Engineer: The target is an acetyltransferase (GNAT) family protein from Actinomycetota.

Target sequence: MRIRAVRESELELLQEIERAAGQAFRDIGMPEIAEDPPLPVSVLDGYRRAGRAWVADLDGPAGYVITDVVDGHPHVEQVSVHPRAARRGVGRALIGHLAAPVLTLTTFAEVPWNAPYYRRLGFVELADAELTPALREIREREAEHGLDRWPRICMRRCL

Starting minibinder sequence: MTEAERLAALLDEFHDRIVALPRGHSPENERRYDALTAEFRRALRERFGAGPDDDPDAAAVYDAFLKLLDDWASSAERRRRV

Co-folded model of the target and the binder:
Amino acid sequence: MRIRAVRESELELLQEIERAAGQAFRDIGMPEIAEDPPLPVSVLDGYRRAGRAWVADLDGPAGYVITDVVDGHPHVEQVSVHPRAARRGVGRALIGHLAAPVLTLTTFAEVPWNAPYYRRLGFVELADAELTPALREIREREAEHGLDRWPRICMRRCL
Amino acid sequence: MTEAERLAALLDEFHDRIVALPRGHSPENERRYDALTAEFRRALRERFGAGPDDDPDAAAVYDAFLKLLDDWASSAERRRRV
Repeated sequence: MRIRAVRESELELLQEIERAAGQAFRDIGMPEIAEDPPLPVSVLDGYRRAGRAWVADLDGPAGYVITDVVDGHPHVEQVSVHPRAARRGVGRALIGHLAAPVLTLTTFAEVPWNAPYYRRLGFVELADAELTPALREIREREAEHGLDRWPRICMRRCL
Repeated sequence: MTEAERLAALLDEFHDRIVALPRGHSPENERRYDALTAEFRRALRERFGAGPDDDPDAAAVYDAFLKLLDDWASSAERRRRV
């Protein structure tokens, strides 16, 4: 398995990975999340151009990660692993590739492959008082788009 | 180098500059988006010799720039996190 930059020809495959990975949300009563569309190809191409989009190559793209820059640090915007590659350490390898002293993300607090998973990777939950203005703005936008129907948190990992 | 190739190269240069900006419609980001848009219009005049109001090829490239910028900025509002 190799972690590498996504190719322009692979951007639709990222959308397929996202749709496939999202299906697990149906099993826990969150079909709205399973049906959420992936980012448009033009936006994914933006992450590619910025050098902030990577794939796990396991006989082709099996997972991906994209990051924003928030407070001068990478913020994981999305990480998704195709179900065909589940439990092979793909998500850990993608996150580890970022190799940053500080990483942040937002995620569902109670979904087993979300906050519990990131906790095992060394992320800790930030309390509301610990949110920077930029992280608070992200959380406010998420709430405006209905994500707070389910408990959500911001997490940070420091190396 | 053809005029079309020069316009495509200009759009590529500014696409890279769009994605260097934070996503999302905030007052600070809107100021940055407006400044970049003004810069793109100036670059069209300086490097192409015409603006979007007076040349259809410049207009098409300007519309493509605006679309890329809007897609980027609005994407902060359209994606649900996993």

Analyst: Every structure and binding outcome here is computed, not measured.

Engineer: The first trial changes the binder from H to W at position 15, W to Y at 72 and E to G at 77. Should that raise or lower binding?

Analyst: Neither, most likely. On the binder's first helix, W15 gives up histidine's hydrogen bond to target R49 and lies against V43, G46, Y47 and A50. On its third helix, Y72 only grazes V43, and G77 leaves target H145. The binder shifts, and W15 may compensate by covering the patch W72 held. The starting design remains the running best.

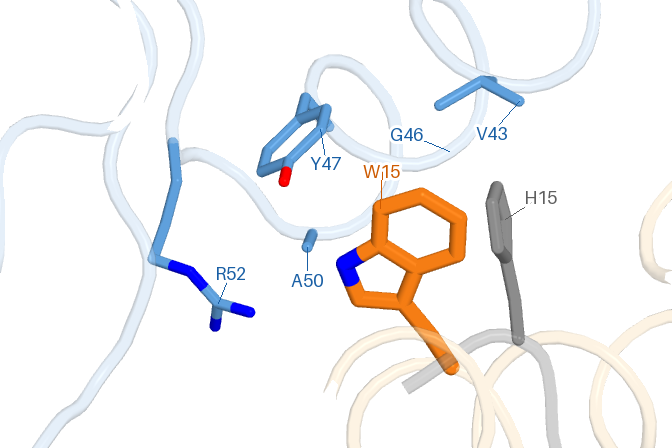
H to W at position 15 near target V43, G46, Y47 and A50, with the old side chain overlaid in gray, the new one orange and the target blue. Here and below, any dashes link polar atoms that lie close in one sampled model; the text follows the consensus of the predictions, so the two can differ.

Engineer: With R to H at position 23, S to I at 75 and V to M at 82, is binding better or worse?

Analyst: About the same is predicted, so nothing carries forward. In the binder's loop, H23 hydrogen-bonds to target Y47 and D68 but lacks arginine's salt bridges to D68 and E77. I75 trades target V43 for L39, Y47 and E77, while M82, ending the tail, adds V79 and Y118. Extra packing may offset the lost charge pairing.

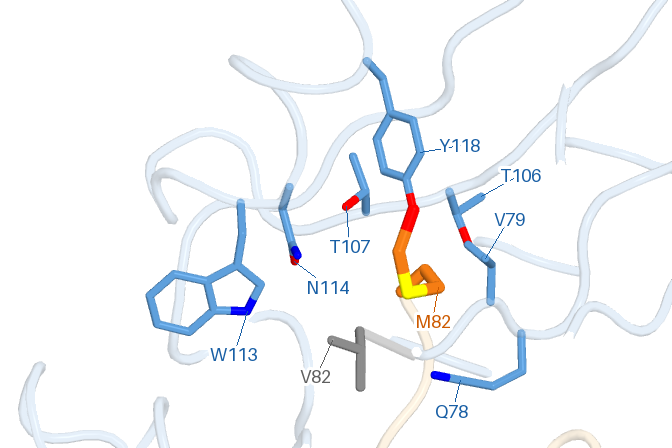
V to M at position 82 beside target Q78, V79 and Y118.

Engineer: Does the binder hold more tightly with D to G at position 16, A to E at 76 and E to S at 77?

Analyst: Seemingly not; its predicted grip loosens, with no reliable placement. Glycine removes the first helix's salt bridge from position 16 to target R49 and may destabilize that helix. The other replacements alter contacts with target R141 and H145, so the cause is unresolved.

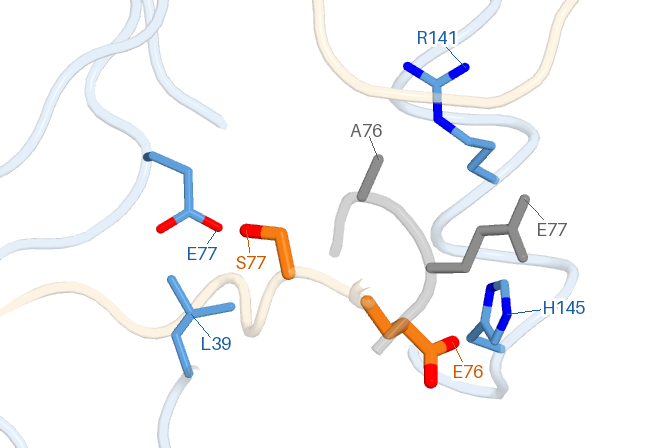
E to S at position 77 and A to E at 76, laid onto the earlier pose near target R141 and H145.

Engineer: Say position 12 alone goes from D to E. Gain, loss or no real change?

Analyst: No real change is predicted. The longer acid keeps the first-helix salt bridge to target R49 and adds a backbone hydrogen bond, suggesting either length suits. The running best stays.

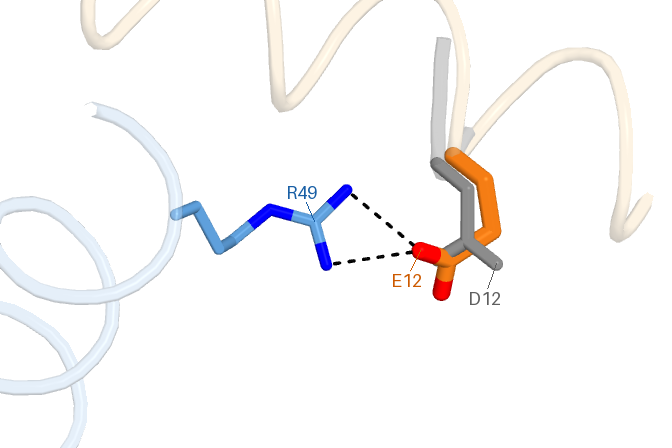
D to E at position 12 beside target R49.

Engineer: Is binding preserved with D to K at position 12, R to N at 23 and E to R at 77?

Analyst: No, predicted binding falls sharply, and the binder's position is uncertain. K12 would bring positive charge where an acid pairs with target R49, and N23 cannot form salt bridges with target D68 and E77. Either could matter, as could reversing the charge that faces target H145.

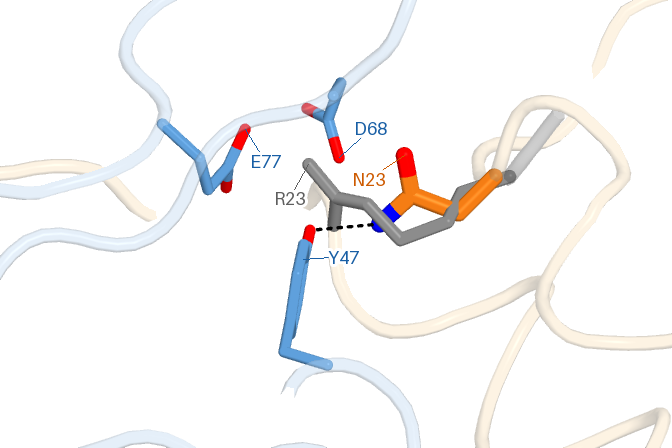
R to N at position 23 near target Y47, D68 and E77.

Engineer: Would it bind better or worse after W to Y at position 72, R to S at 80 and V to T at 82?

Analyst: Much worse, apparently, with no dependable model of the complex. Tyrosine offers less surface to target V43, G46 and Y47, this time without W15 to compensate. In the tail, serine probably cannot match arginine's reach across target I33 and D36, and threonine adds polarity beside Q78.

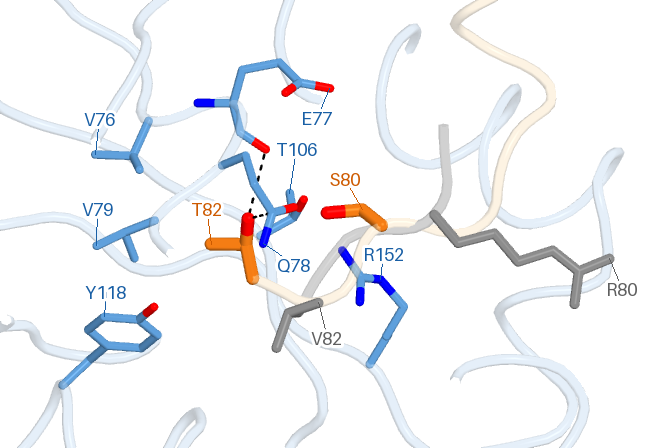
V to T at position 82 and R to S at 80 near target Q78, V79 and Y118.

Engineer: Should S to Y at position 75, E to V at 77 and V to T at 82 raise or lower binding?

Analyst: Lower it greatly, most likely. No convincing arrangement emerges. Tyrosine might crowd target V43, although isoleucine was accommodated at 75, and valine is a poorer helix former facing target H145. T82 recurs in a large loss, but never alone.

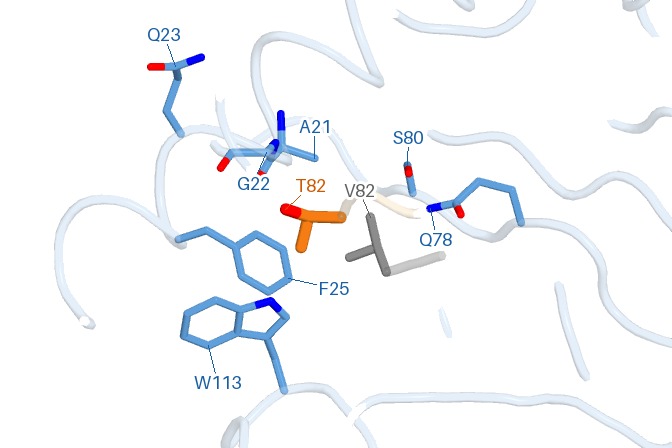
V to T at position 82, laid onto the earlier pose near target F25, Q78 and S80.

Engineer: How does S to A at position 26, with E to Y at 77 and R to L at 80, compare with the running best?

Analyst: Worse, by prediction, and without a trustworthy fit. The binder's loop residue S26 only skims target E137, so I suspect the others: a bulky ring facing target H145, or the loss of positive charge near target D36.

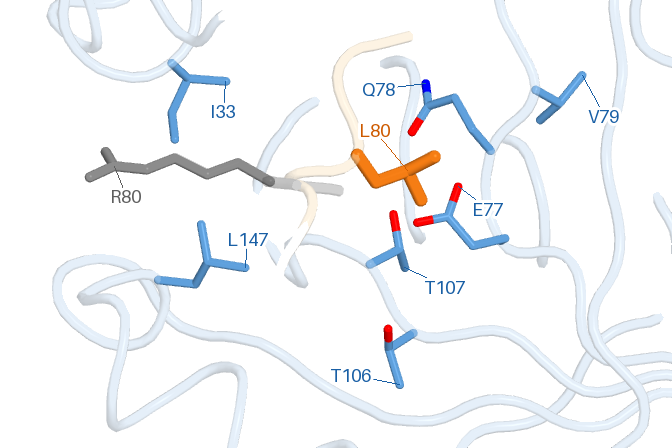
R to L at position 80, laid onto the earlier pose near target I33, Q78 and L147.

Engineer: Does the grip tighten with D to Q at position 12, R to H at 23 and R to K at 80?

Analyst: Seemingly not; the modelled grip loosens. Q12 hydrogen-bonds to target R49 without pairing charges, and H23 again forgoes the salt bridges. K80 leaves target I33 and D36 for a backbone hydrogen bond to R152. Binder H15, V19 and W72 also lose some packing. Hydrogen bonds may be insufficient substitutes here.

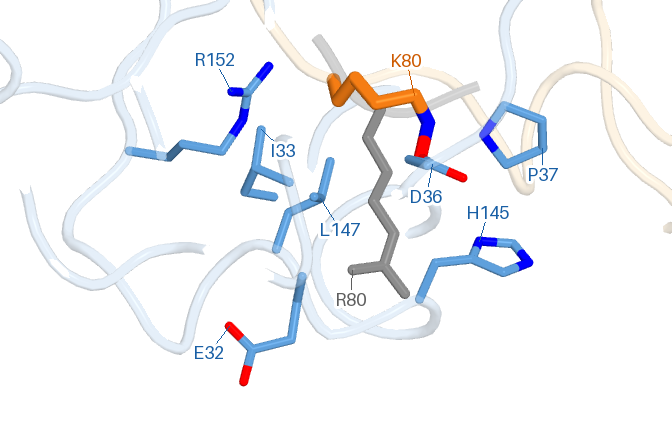
R to K at position 80 near target I33, D36 and R152.

Engineer: Say we take V to I at position 19, R to Q at 23 and R to N at 80. Gain, loss or no real change?

Analyst: A predicted loss, with the placement unresolved. Isoleucine enlarges a first-helix side chain lying close against target G46 and A50, while both amides remove positive charge near target acids. Crowding and lost attraction are both plausible.

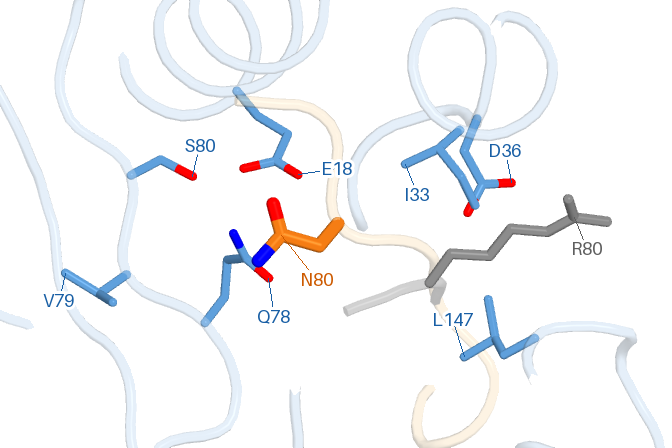
R to N at position 80, laid onto the earlier pose near target E18, I33 and D36.

Engineer: Is binding preserved with D to E at position 12, H to K at 15 and L to F at 68?

Analyst: Preserved and improved, in the prediction, making this the running best. On the third helix, F68 rests against target S42, where leucine made no lasting contact. K15 still lies along target R49, though like charges replace the hydrogen bond. E12 keeps its salt bridge and was neutral alone, so F68 is a plausible contributor, but nothing isolates it.

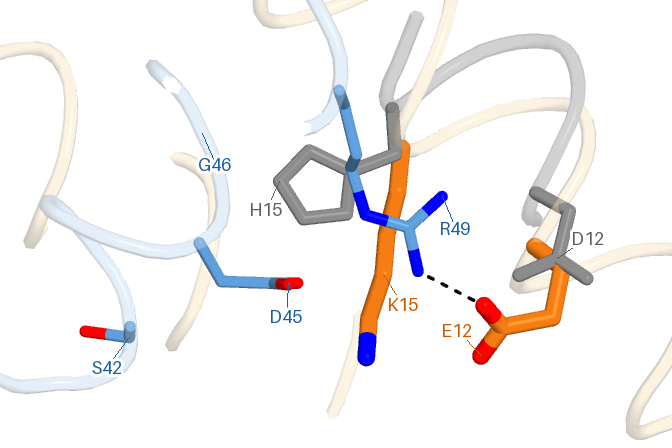
H to K at position 15 and D to E at 12 near target D45, G46 and R49.

Engineer: Better or worse after F to L at position 68, E to L at 77 and V to I at 82?

Analyst: Much worse, apparently, and no firm pose results. The replacements remove the ring against target S42 and the acid facing H145. They also enlarge binder V82, now nestled among target V76, E77, L105 and Y118. Since methionine was tolerated there earlier, size alone is a doubtful explanation.

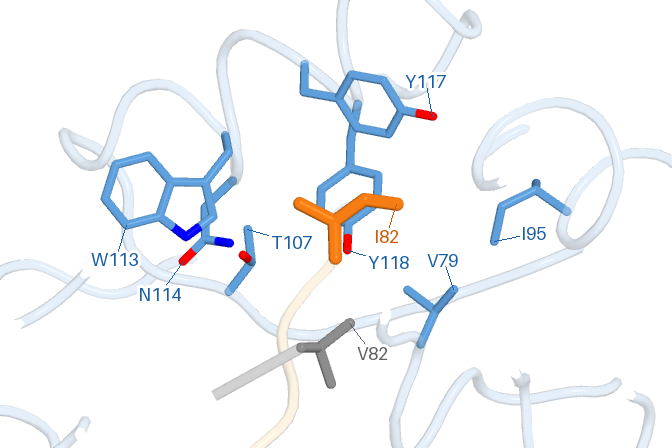
V to I at position 82, laid onto the earlier pose near target V79, N114 and Y118.

Engineer: Would E to W at position 12, D to E at 16 and V to Y at 82 raise or lower binding?

Analyst: Lower it substantially, most likely; the complex cannot be modelled reliably. Tryptophan removes an acidic partner of target R49, while E16 keeps the charge but changes its reach. A rigid tyrosine may also fit poorly near target Y118.

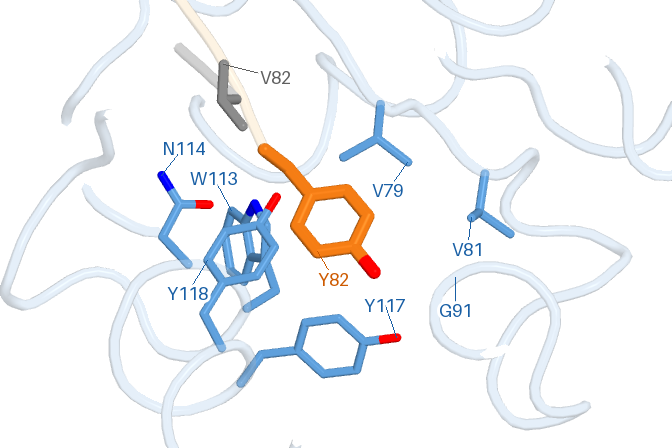
V to Y at position 82 near target V79, N114 and Y118.

Engineer: With only V to P at position 19, is binding better or worse than the running best?

Analyst: Far better, as predicted, and this becomes the running best. Proline keeps valine's contact with target G46 and A50, drops R49 and gains a backbone hydrogen bond to R52. Elsewhere, binder A76 regains target R141 and binder E77 hydrogen-bonds to H145, though binder R23 loses packing against Y47. Proline often disrupts helices, but near this helix's end it may set a favorable backbone shape.

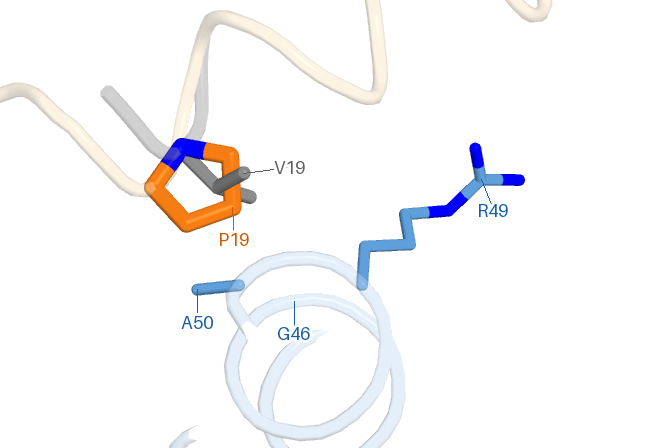
V to P at position 19 beside target G46, R49 and A50.

Engineer: Does it hold more tightly with A to L at position 20, H to R at 25 and R to A at 31?

Analyst: Seemingly yes, in the model, and all are carried into the running best. L20, on the first helix, just brushes target A50. Position 25 in the loop and 31 on the second helix make no persistent contact before or after. The contacts don't explain this gain.

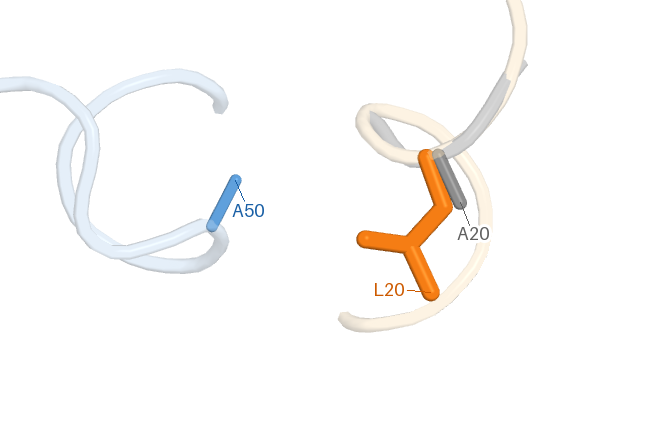
A to L at position 20 near target A50.

Engineer: Say we make P to F at position 19, R to A at 23 and R to L at 80. Gain, loss or no real change?

Analyst: A large predicted loss, with no credible placement. Phenylalanine may crowd target G46 and A50, and alanine cannot bond to Y47, D68 or E77. Leucine forfeits binder R80's salt bridge to target E18 and its hydrogen bonds to the E18 and I33 backbones.

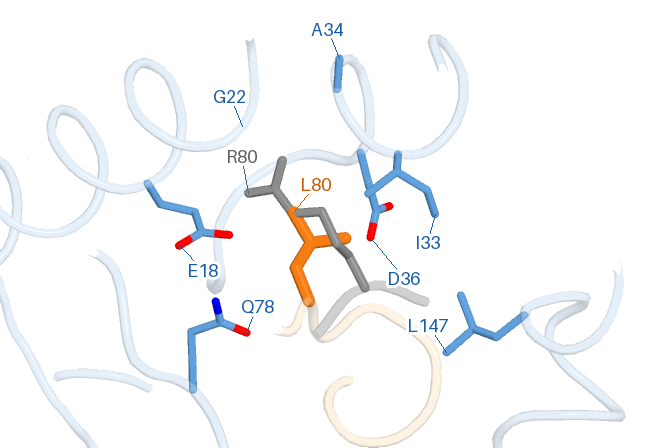
R to L at position 80 near target E18, I33 and D36.

Engineer: Is binding preserved with K to W at position 15, R to A at 79 and R to L at 81?

Analyst: No, it's predicted to be reduced. W15 still lies along target R49, without the like charge. In the tail, A79 loses the salt bridge to target D36, and L81 exchanges the one to target E77 for packing against Q78 and T106. Those lost charge pairs probably outweigh any relieved repulsion.

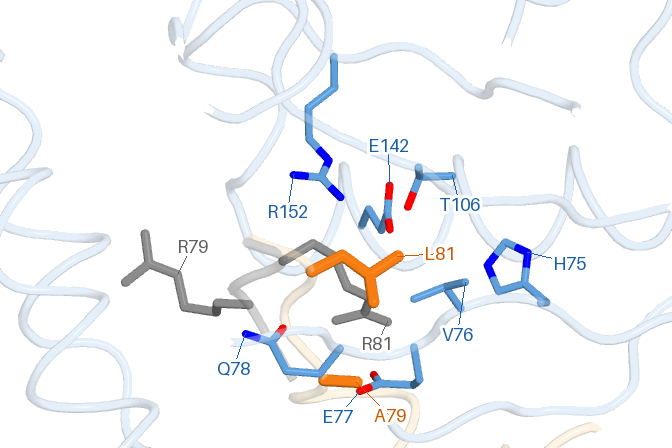
R to L at position 81 and R to A at 79 near target E77, Q78, T106 and R152.

Engineer: Which design is best overall?

Analyst: The one carrying E12, K15, P19, L20, R25, A31 and F68. It is predicted to bind far better than the start, with a confidently modelled interface.

Final sequence: MTEAERLAALLEEFKDRIPLLPRGRSPENEARYDALTAEFRRALRERFGAGPDDDPDAAAVYDAFLKFLDDWASSAERRRRV

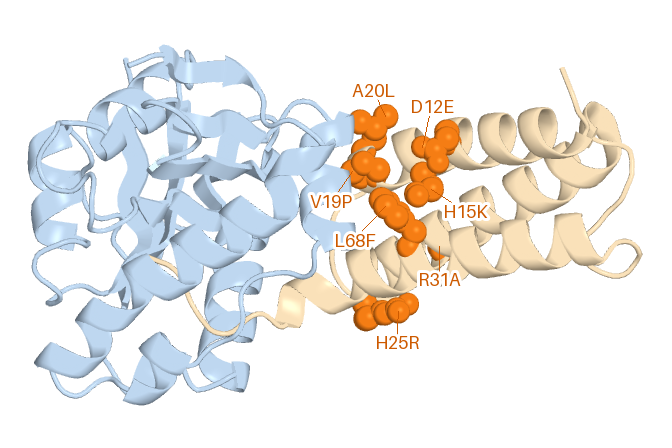
The whole final complex, with the target pale blue, the binder pale orange and changed side chains as orange spheres.

Engineer: What does this target want from a binder?

Analyst: The predictions favor acids at binder positions 12 and 16 around target R49, and proline at 19 against G46 and A50, the only gain traced to a single replacement. They favor aromatic F68 and W72 over the target helix spanning S42 to Y47, with binder D71 bonding to S42 and binder E77 to H145.

They also favor arginine at 23 for target Y47, D68 and E77, and arginines at 78 through 81 for target E18, D36 and E77. Valine suits position 82, though its modelled partners vary.

The predictions discourage removing those charges, particularly at 80, putting larger side chains at 19, and placing threonine, isoleucine or tyrosine at 82. Each of those warnings rests on combined replacements, so individual blame remains uncertain.